Side-chain edits to a nanobody against an antibiotic biosynthesis monooxygenase

The starting design is a nanobody (VHH) of 112 residues that sits against helices, loops and a strand of an antibiotic biosynthesis monooxygenase from Paracoccaceae. The target sequence may represent a single domain of that protein. All structures and outcomes described here come from computational prediction, and none is an experimental measurement.

Target sequence: MSTQPATITAEGAGPVLEIVTFRLLDGTDEAAFLTAAAGTEALLRERGSLVRRALVRDADGLWTDVVEWTSIEAAMAAAEAVMSHPDFAPFGAMIDPGTVTMRHAPIRWRMD

Starting nanobody sequence: EVQLVESGGGLVQAGGSLRLSCVASGITVKNRYMAWYRQPPGNERDWVATIRSGGTYYADSVKGRFTVSRDNAKNTLYLQMNSLEPEDTATYYCWDLLYDIWGQGTLVTVSS

This is the structural model for those sequences.
């Protein structure tokens, strides 16, 4: 039976998944929203710590923006920088603010 | 450590006013995506108001009566509540999106 040393968890040391769920404002055109989302790509890539992103929607209209960052520090810095950036504004303006949640979770395992 | 501490709740007659405060530590409130929620007795937590870099937003039930604002020098978020109704009775919570952190809540009771 192996024992692991007591972990001093470096929670900010490895890649993290940023998981944002939300609904759009009533009457939002999905094509316009996807265009606005695409408009954020250069901004996020300029951070240099973005690994991948997928923006998905379920059948009930719940959207999830899943972003992998190289670290929690990179994720937090990116979030703070982009929230007020003009290139983010068209994307953010279509989101119903009462529905937004955000989580960051360390990646414990993945495959490509 | 990031902490949010609400205050200013109490008993007030219908038609009255209160201002709630949320003092932040470990983060600055400037330009952050922050919100007020409330939980009426025996009910789910409901969104009340959001402040972000692009503006302020309100649930339909409080529009025109409540105002969210912040004082960057005091690192404090406010909720000004006017024309209070018995249906506004709830524990009010301050929330920060990025850290997904809540305060302990402050109770507002509106008597008829």
């Amino acid at each position: 039976m192996s024992t692991q040393p007591a972990t001093i968890t470096a929670e900010g040391a490895g890649p993290v998944l940023e998981i944002v769920t939300f609904r759009l404002l009533d009457g939002t055109d999905e094509a316009a929203f996807l265009t606005a989302a695409a408009g954020t790509e250069a901004l996020l890539r300029e951070r240099g710590s973005l690994v991948r992103r997928a923006l998905v929607r379920d059948a009930d209209g719940l959207w999830t923006d899943v972003v992998e960052w190289t670290s929690i520090e990179a994720a937090m810095a990116a979030a703070e920088a982009v929230m007020s950036h003009p290139d983010f504004a068209p994307f953010g303006a279509m989101i119903d603010p009462g529905t937004v949640t955000m989580r960051h979770a360390p990646i414990r395992w993945r495959m490509d | 450590e990031v902490q949010l501490v609400e205050s200013g709740g109490g008993l007030v007659q219908a038609g009255g006013s209160l201002r709630l405060s949320c003092v932040a530590s470990g983060i600055t409130v400037k330009n952050r995506y922050m919100a007020w929620y409330r939980q009426p007795p025996g009910n789910e937590r409901d969104w009340v108001a959001t402040i972000r870099s692009g503006g302020t937003y309100y649930a339909d039930s409080v529009k025109g009566r409540f105002t969210v604002s912040r004082d960057n020098a005091k690192n404090t978020l406010y909720l000004q509540m006017n024309s209070l109704e018995p249906e506004d009775t709830a524990t009010y919570y301050c929330w920060d999106l990025l850290y997904d952190i809540w305060g302990q809540g402050t109770l507002v009771t509106v008597s008829s």

Residues are numbered sequentially along each chain, not by an antibody numbering scheme. In the binder's CDR3, L97 lies against target V100, T101 and M102, which run from a loop into a strand, while L98 rests on the helical target residues M76, A79, E80 and M83. In CDR1, R32 forms a salt bridge with target E80, and Y33 leans on target M83. The binder's framework residue W47 covers target loop residues P97 and G98. From CDR2, T50 and Y57 also meet target P97, and S53 meets target S84. Each variant is made from, and compared with, the best design so far, called the parent sequence.

1. With D100L in CDR3, predicted binding falls sharply. The parent's aspartate only grazes target M102, yet with leucine in its place the binder has no reliable modelled position on the target. So faint a contact does not explain the loss. The aspartate may matter to the shape or solvation of the binder's own loop, and it is retained.

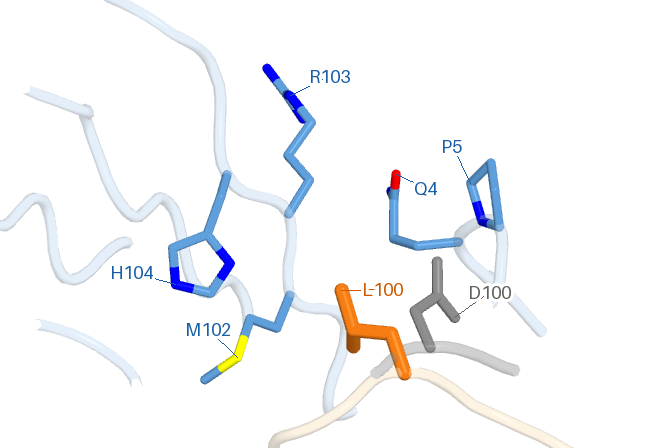
The D100L edit near target M102, R103 and H104, with the old side chain in gray, the new one in orange and target residues in blue. Throughout, dashed lines are the polar contacts of just the one model drawn; the discussion ignores those that don't recur across predictions.

2. The L97V variant, also in CDR3, is predicted to bind much worse. Leucine lies along target V100, T101 and M102, whereas the valine variant cannot be placed with any certainty. Valine is a carbon shorter and branches next to the backbone, so a likely reading is that this surface needs the reach and shape of leucine as well as its hydrophobicity.

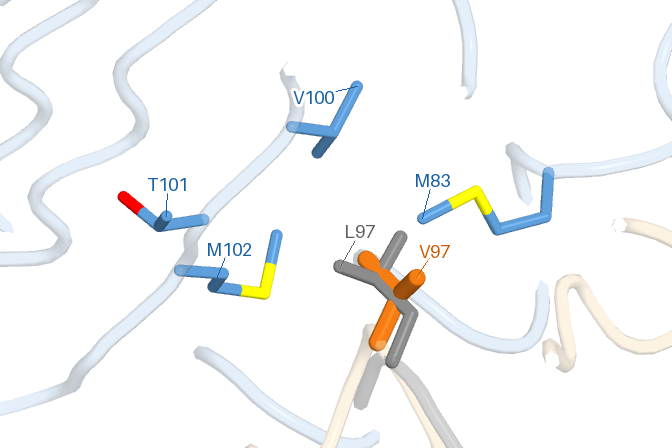
The L97V edit beside target M83, V100, T101 and M102.

3. Introduced into the parent sequence, L98I produces a gain in predicted binding. Leucine at this CDR3 position contacts target M76, A79, E80 and M83. Isoleucine keeps A79, E80 and M83 but leaves M76, and the binder settles in a shifted position. The two residues are isomers, so the benefit presumably comes from shape, with the earlier branch point seating the loop better against the helix. L98I is carried forward.

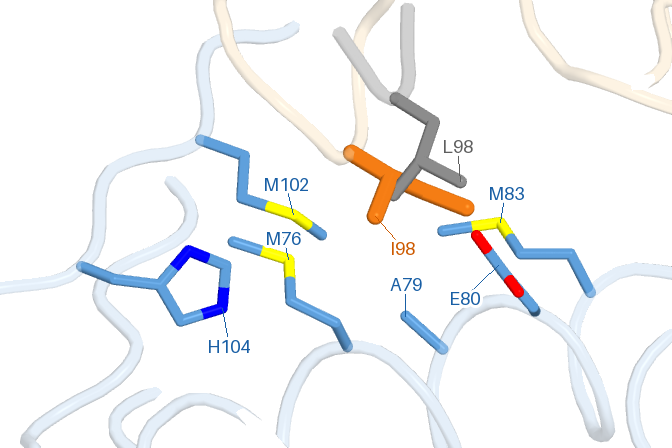
The L98I edit with target M76, A79, E80 and M83.

4. For the Y33I variant, in CDR1, the computed interface is far weaker. In the repositioned parent, the tyrosine makes only glancing contact with target P97 and V100. With isoleucine, no dependable binding arrangement emerges. The tyrosine's light contacts say little about why, although a broad, flat ring may fill space that a compact branched chain cannot.

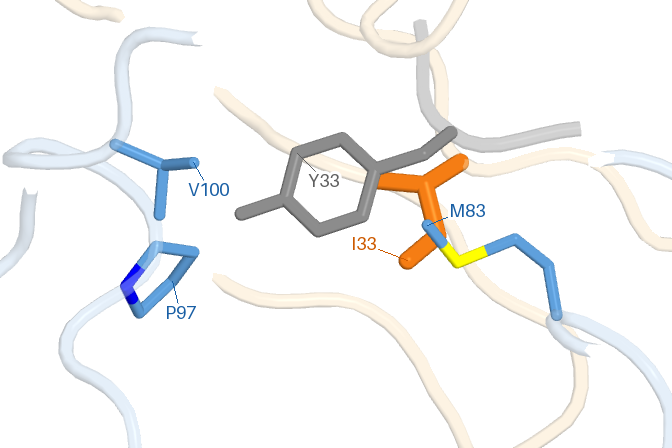
The Y33I edit facing target M83, P97 and V100.

5. The CDR1 edit R32D is classed as strongly affinity-reducing in the prediction. Arginine forms a salt bridge with target E80, while aspartate holds no lasting contact with the target. The edit shortens the side chain and puts a negative charge near an acidic residue. Loss of the ion pair and added repulsion could both contribute, and this variant does not separate them.

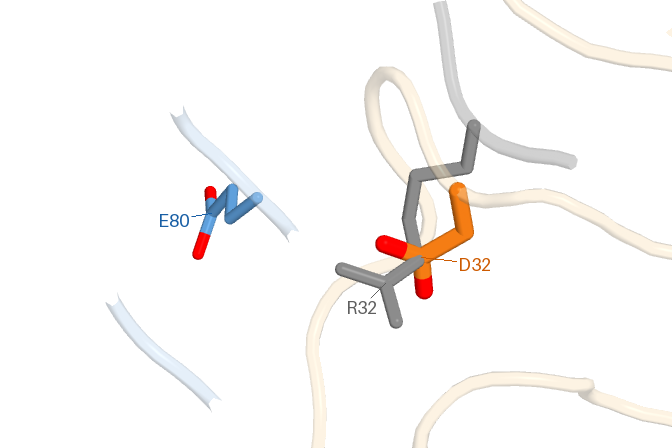
The R32D edit opposite target E80.

6. In the I101L variant, the predicted interaction is essentially preserved. Neither isoleucine nor leucine at this CDR3 position keeps a consistent contact with the target. An exchange of isomers probably matters little where the side chain has no target surface to fit. The parent sequence keeps I101.

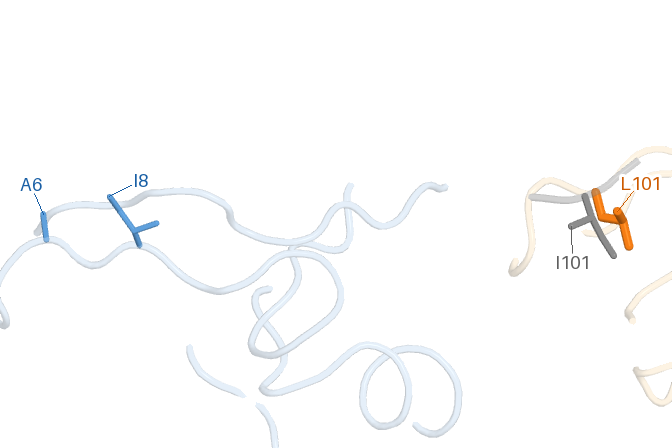
The I101L edit with target A6 and I8.

7. With D100E, predicted binding goes down. Where aspartate only brushes target M102, the longer glutamate presses against it and forms a hydrogen bond to its backbone, and the binder moves on the target. The charge is unchanged and the local contacts look richer, so they do not account for the decline. Making them may draw the binder out of a better overall fit.

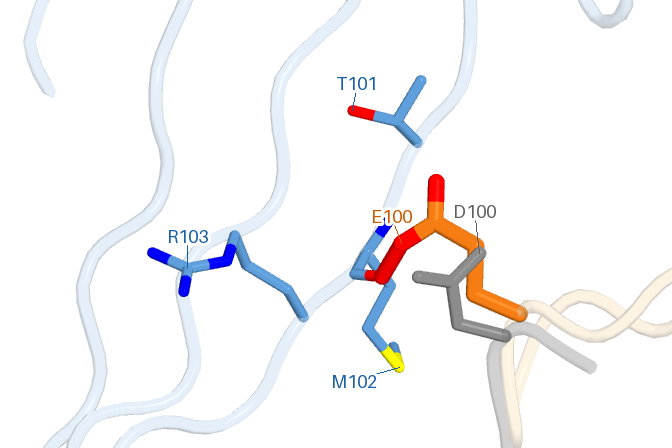
The D100E edit alongside target T101, M102 and R103.

8. The L97F variant is expected to bind the target less well. In the current parent, leucine contacts target M83 as well as V100, T101 and M102. Phenylalanine keeps M83, V100 and M102 and reaches target V20, but it gives up T101 and displaces the binder. Together with the valine result, this suggests a site fitted to leucine, where a larger, rigid ring is accommodated only at a cost.

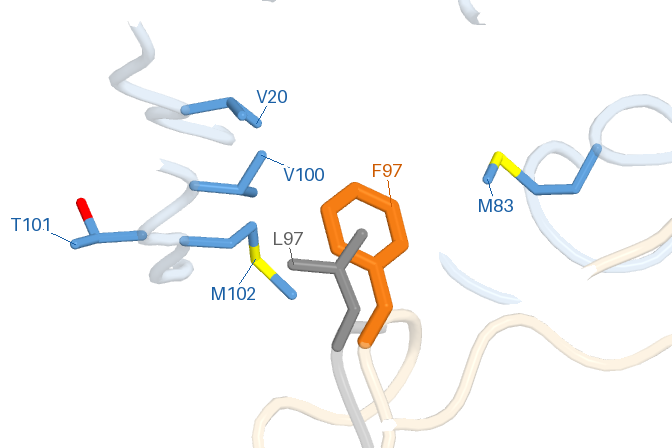
The L97F edit among target V20, M83, V100, T101 and M102.

9. Made in the parent sequence, Y33M produces a loss in predicted binding. Methionine lies more fully against target P97 and V100 than tyrosine does, so closer contact with these residues is evidently not enough. Like isoleucine, methionine lacks a ring, which supports the inference that this position benefits from a broad, rigid side chain.

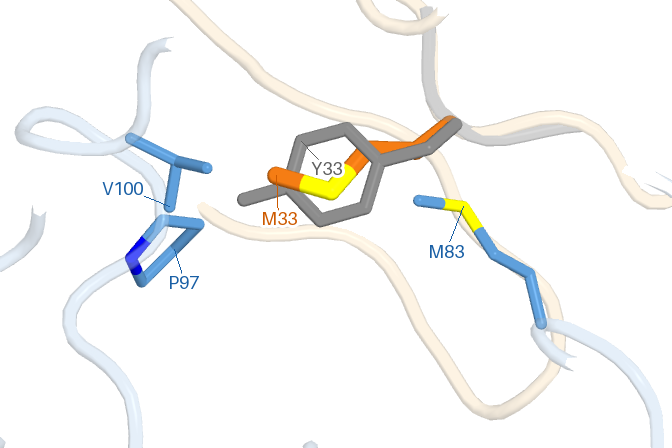
The Y33M edit near target M83, P97 and V100.

10. For the Y33W variant, the modelled interface binds better. Tyrosine only skims target P97 and V100. Tryptophan rests against both and extends to target M83, F88 and I95, with an accompanying shift of the binder. These residues form a hydrophobic patch between helix and loop, and the larger indole ring appears able to span it. Y33W is carried forward, so the parent sequence now contains both W33 and I98.

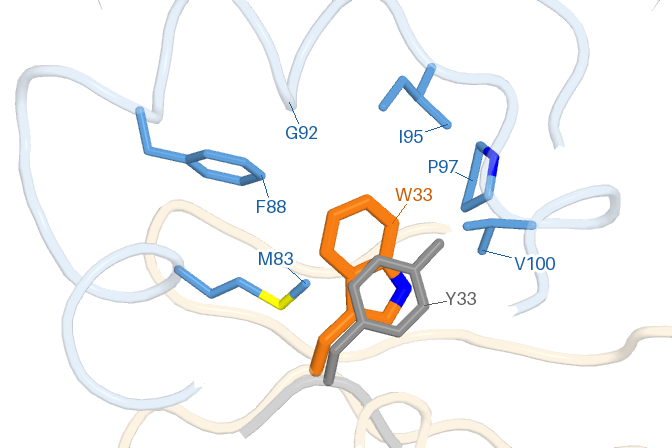
The Y33W edit with target M83, F88, I95, P97 and V100.

11. The CDR2 edit S53T is predicted to be about neutral for affinity. Serine and threonine both make only marginal contact with target M83 and S84. Elsewhere, binder W33 loses its contact with target M83, without an evident overall cost. This peripheral position seems to have room for an extra methyl group but no use for it, and S53 stays.

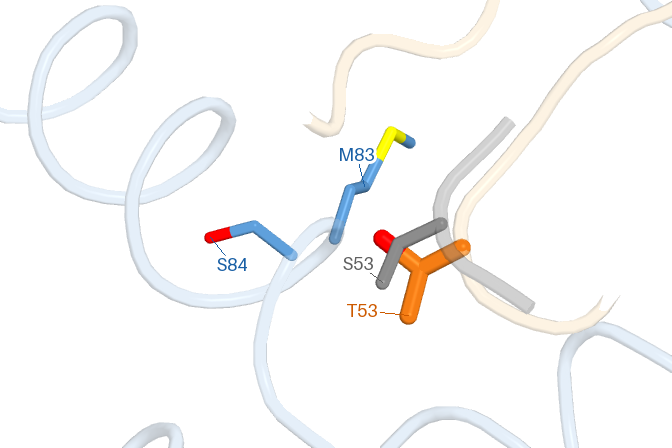
The S53T edit next to target M83 and S84.

12. In the L97F variant of the parent that now carries W33, the predicted interaction is greatly weakened. Phenylalanine again reaches target V20 and keeps M83 and V100, but it loses both T101 and M102. Binder N31 also parts from target S84, and binder W33 from target F88. A new hydrogen bond from binder R52 to the backbone of target A93 does not compensate. Since binder residues 33 and 97 both lie on target M83 and V100, two large rings may compete for neighboring space, which would explain the heavier penalty here.

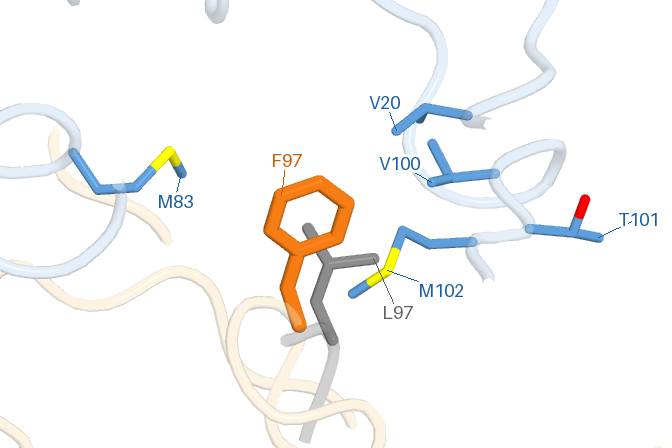
The L97F edit, in the W33 background, with target V20, M83, V100, T101 and M102.

13. With D100V, computed binding declines. Valine sits more firmly on target M102 than aspartate does, and binder R52 gains a hydrogen bond to the backbone of target A93, but binder L97 loses target T101. Leucine, glutamate and valine have now each fared worse than aspartate. The combination of short length and negative charge may be what suits this position, though its direct contacts do not show why.

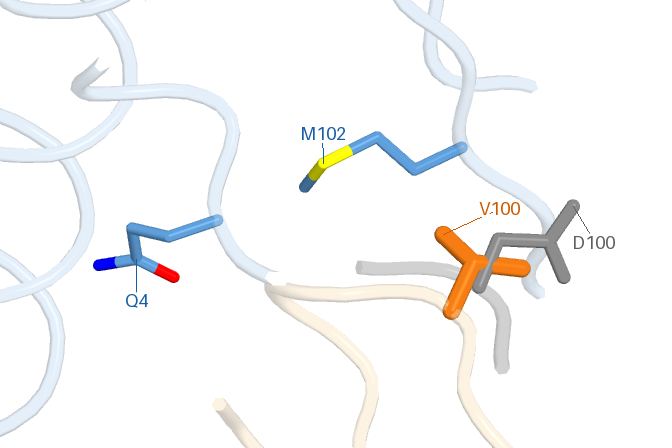
The D100V edit near target Q4 and M102.

14. The W33V variant is predicted to bind far more poorly. Tryptophan bridges target M83, F88, I95, P97 and V100, and with valine the binder no longer finds a well-defined placement. Valine is presumably much too small to cover this patch. The result echoes that of isoleucine, the other β-branched residue tried here.

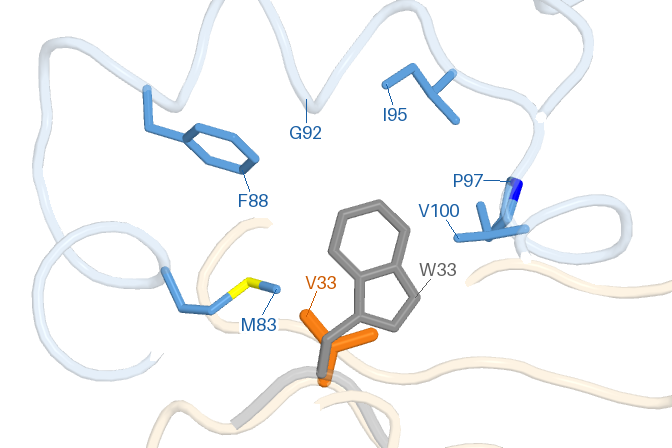
The W33V edit facing target M83, F88, I95, P97 and V100.

15. Introduced into CDR3 of the parent sequence, Y99Q produces no net change in predicted binding. Tyrosine rests against target M76, and glutamine does the same. The contact therefore seems not to need an aromatic ring, since a neutral polar chain of sufficient length can supply it. With no gain, the parent keeps Y99.

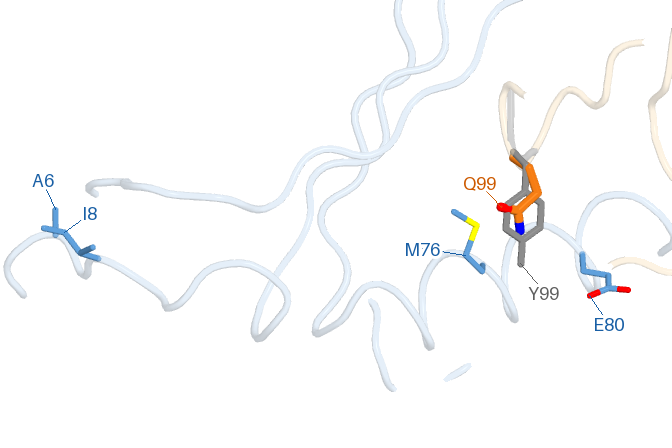
The Y99Q edit with target A6, I8, M76 and E80.

16. For the Y99D variant, the predicted interface is weaker. Aspartate scarcely reaches target M76, which tyrosine and glutamine both contact well. Its short chain is a plausible cause, and its negative charge may also be unwelcome beside a helical surface that carries target E80. The edit is not kept.

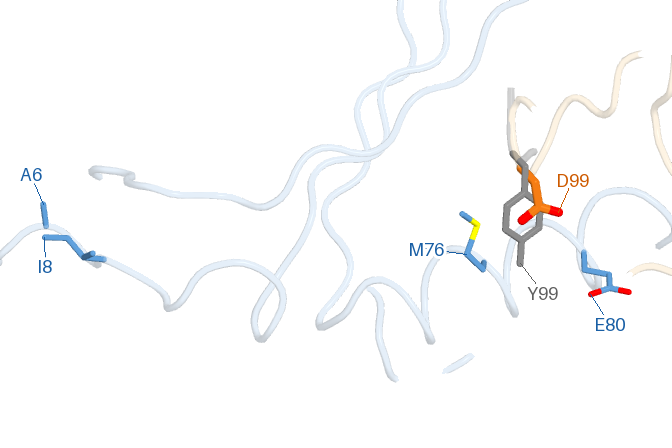
The Y99D edit with target A6, I8, M76 and E80.

The best design overall carries L98I and Y33W. It is predicted to bind far better than the starting design, and its modelled interface is well defined.

Final nanobody sequence: EVQLVESGGGLVQAGGSLRLSCVASGITVKNRWMAWYRQPPGNERDWVATIRSGGTYYADSVKGRFTVSRDNAKNTLYLQMNSLEPEDTATYYCWDLIYDIWGQGTLVTVSS

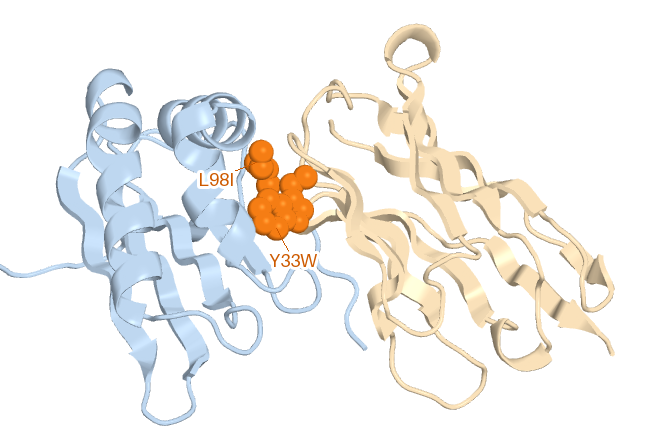
The whole final complex, with the target in pale blue, the binder in pale orange and the side chains changed by Y33W and L98I as orange spheres.

For this target, the predictions favor a closely fitted hydrophobic core formed by binder positions 33, 97 and 98, all of which meet target M83. Position 33 does best with a large aromatic side chain, tryptophan, which also covers target F88, I95, P97 and V100. Position 97 favors leucine along target V100 to M102, and position 98 favors isoleucine against target A79, E80 and M102. Beside this core, the predictions favor arginine at binder position 32 to pair with target E80, tyrosine or glutamine at 99 to reach target M76, and aspartate at 100 despite its slight contact. Binder W47, T50 and Y57 on target P97, N31 on target S84 and W95 on target V100 complete the interface, although none was varied. Binder positions 53 and 101 tolerate the conservative edits tried.

The changes that the predictions disfavor are aliphatic residues at binder position 33, especially β-branched ones, valine or phenylalanine at 97, aspartate at 32 or 99, and a longer or hydrophobic residue at 100. An added contact or hydrogen bond is not in itself a sign of improvement here, and the predictions favor side chains whose size and shape suit the interface as a whole.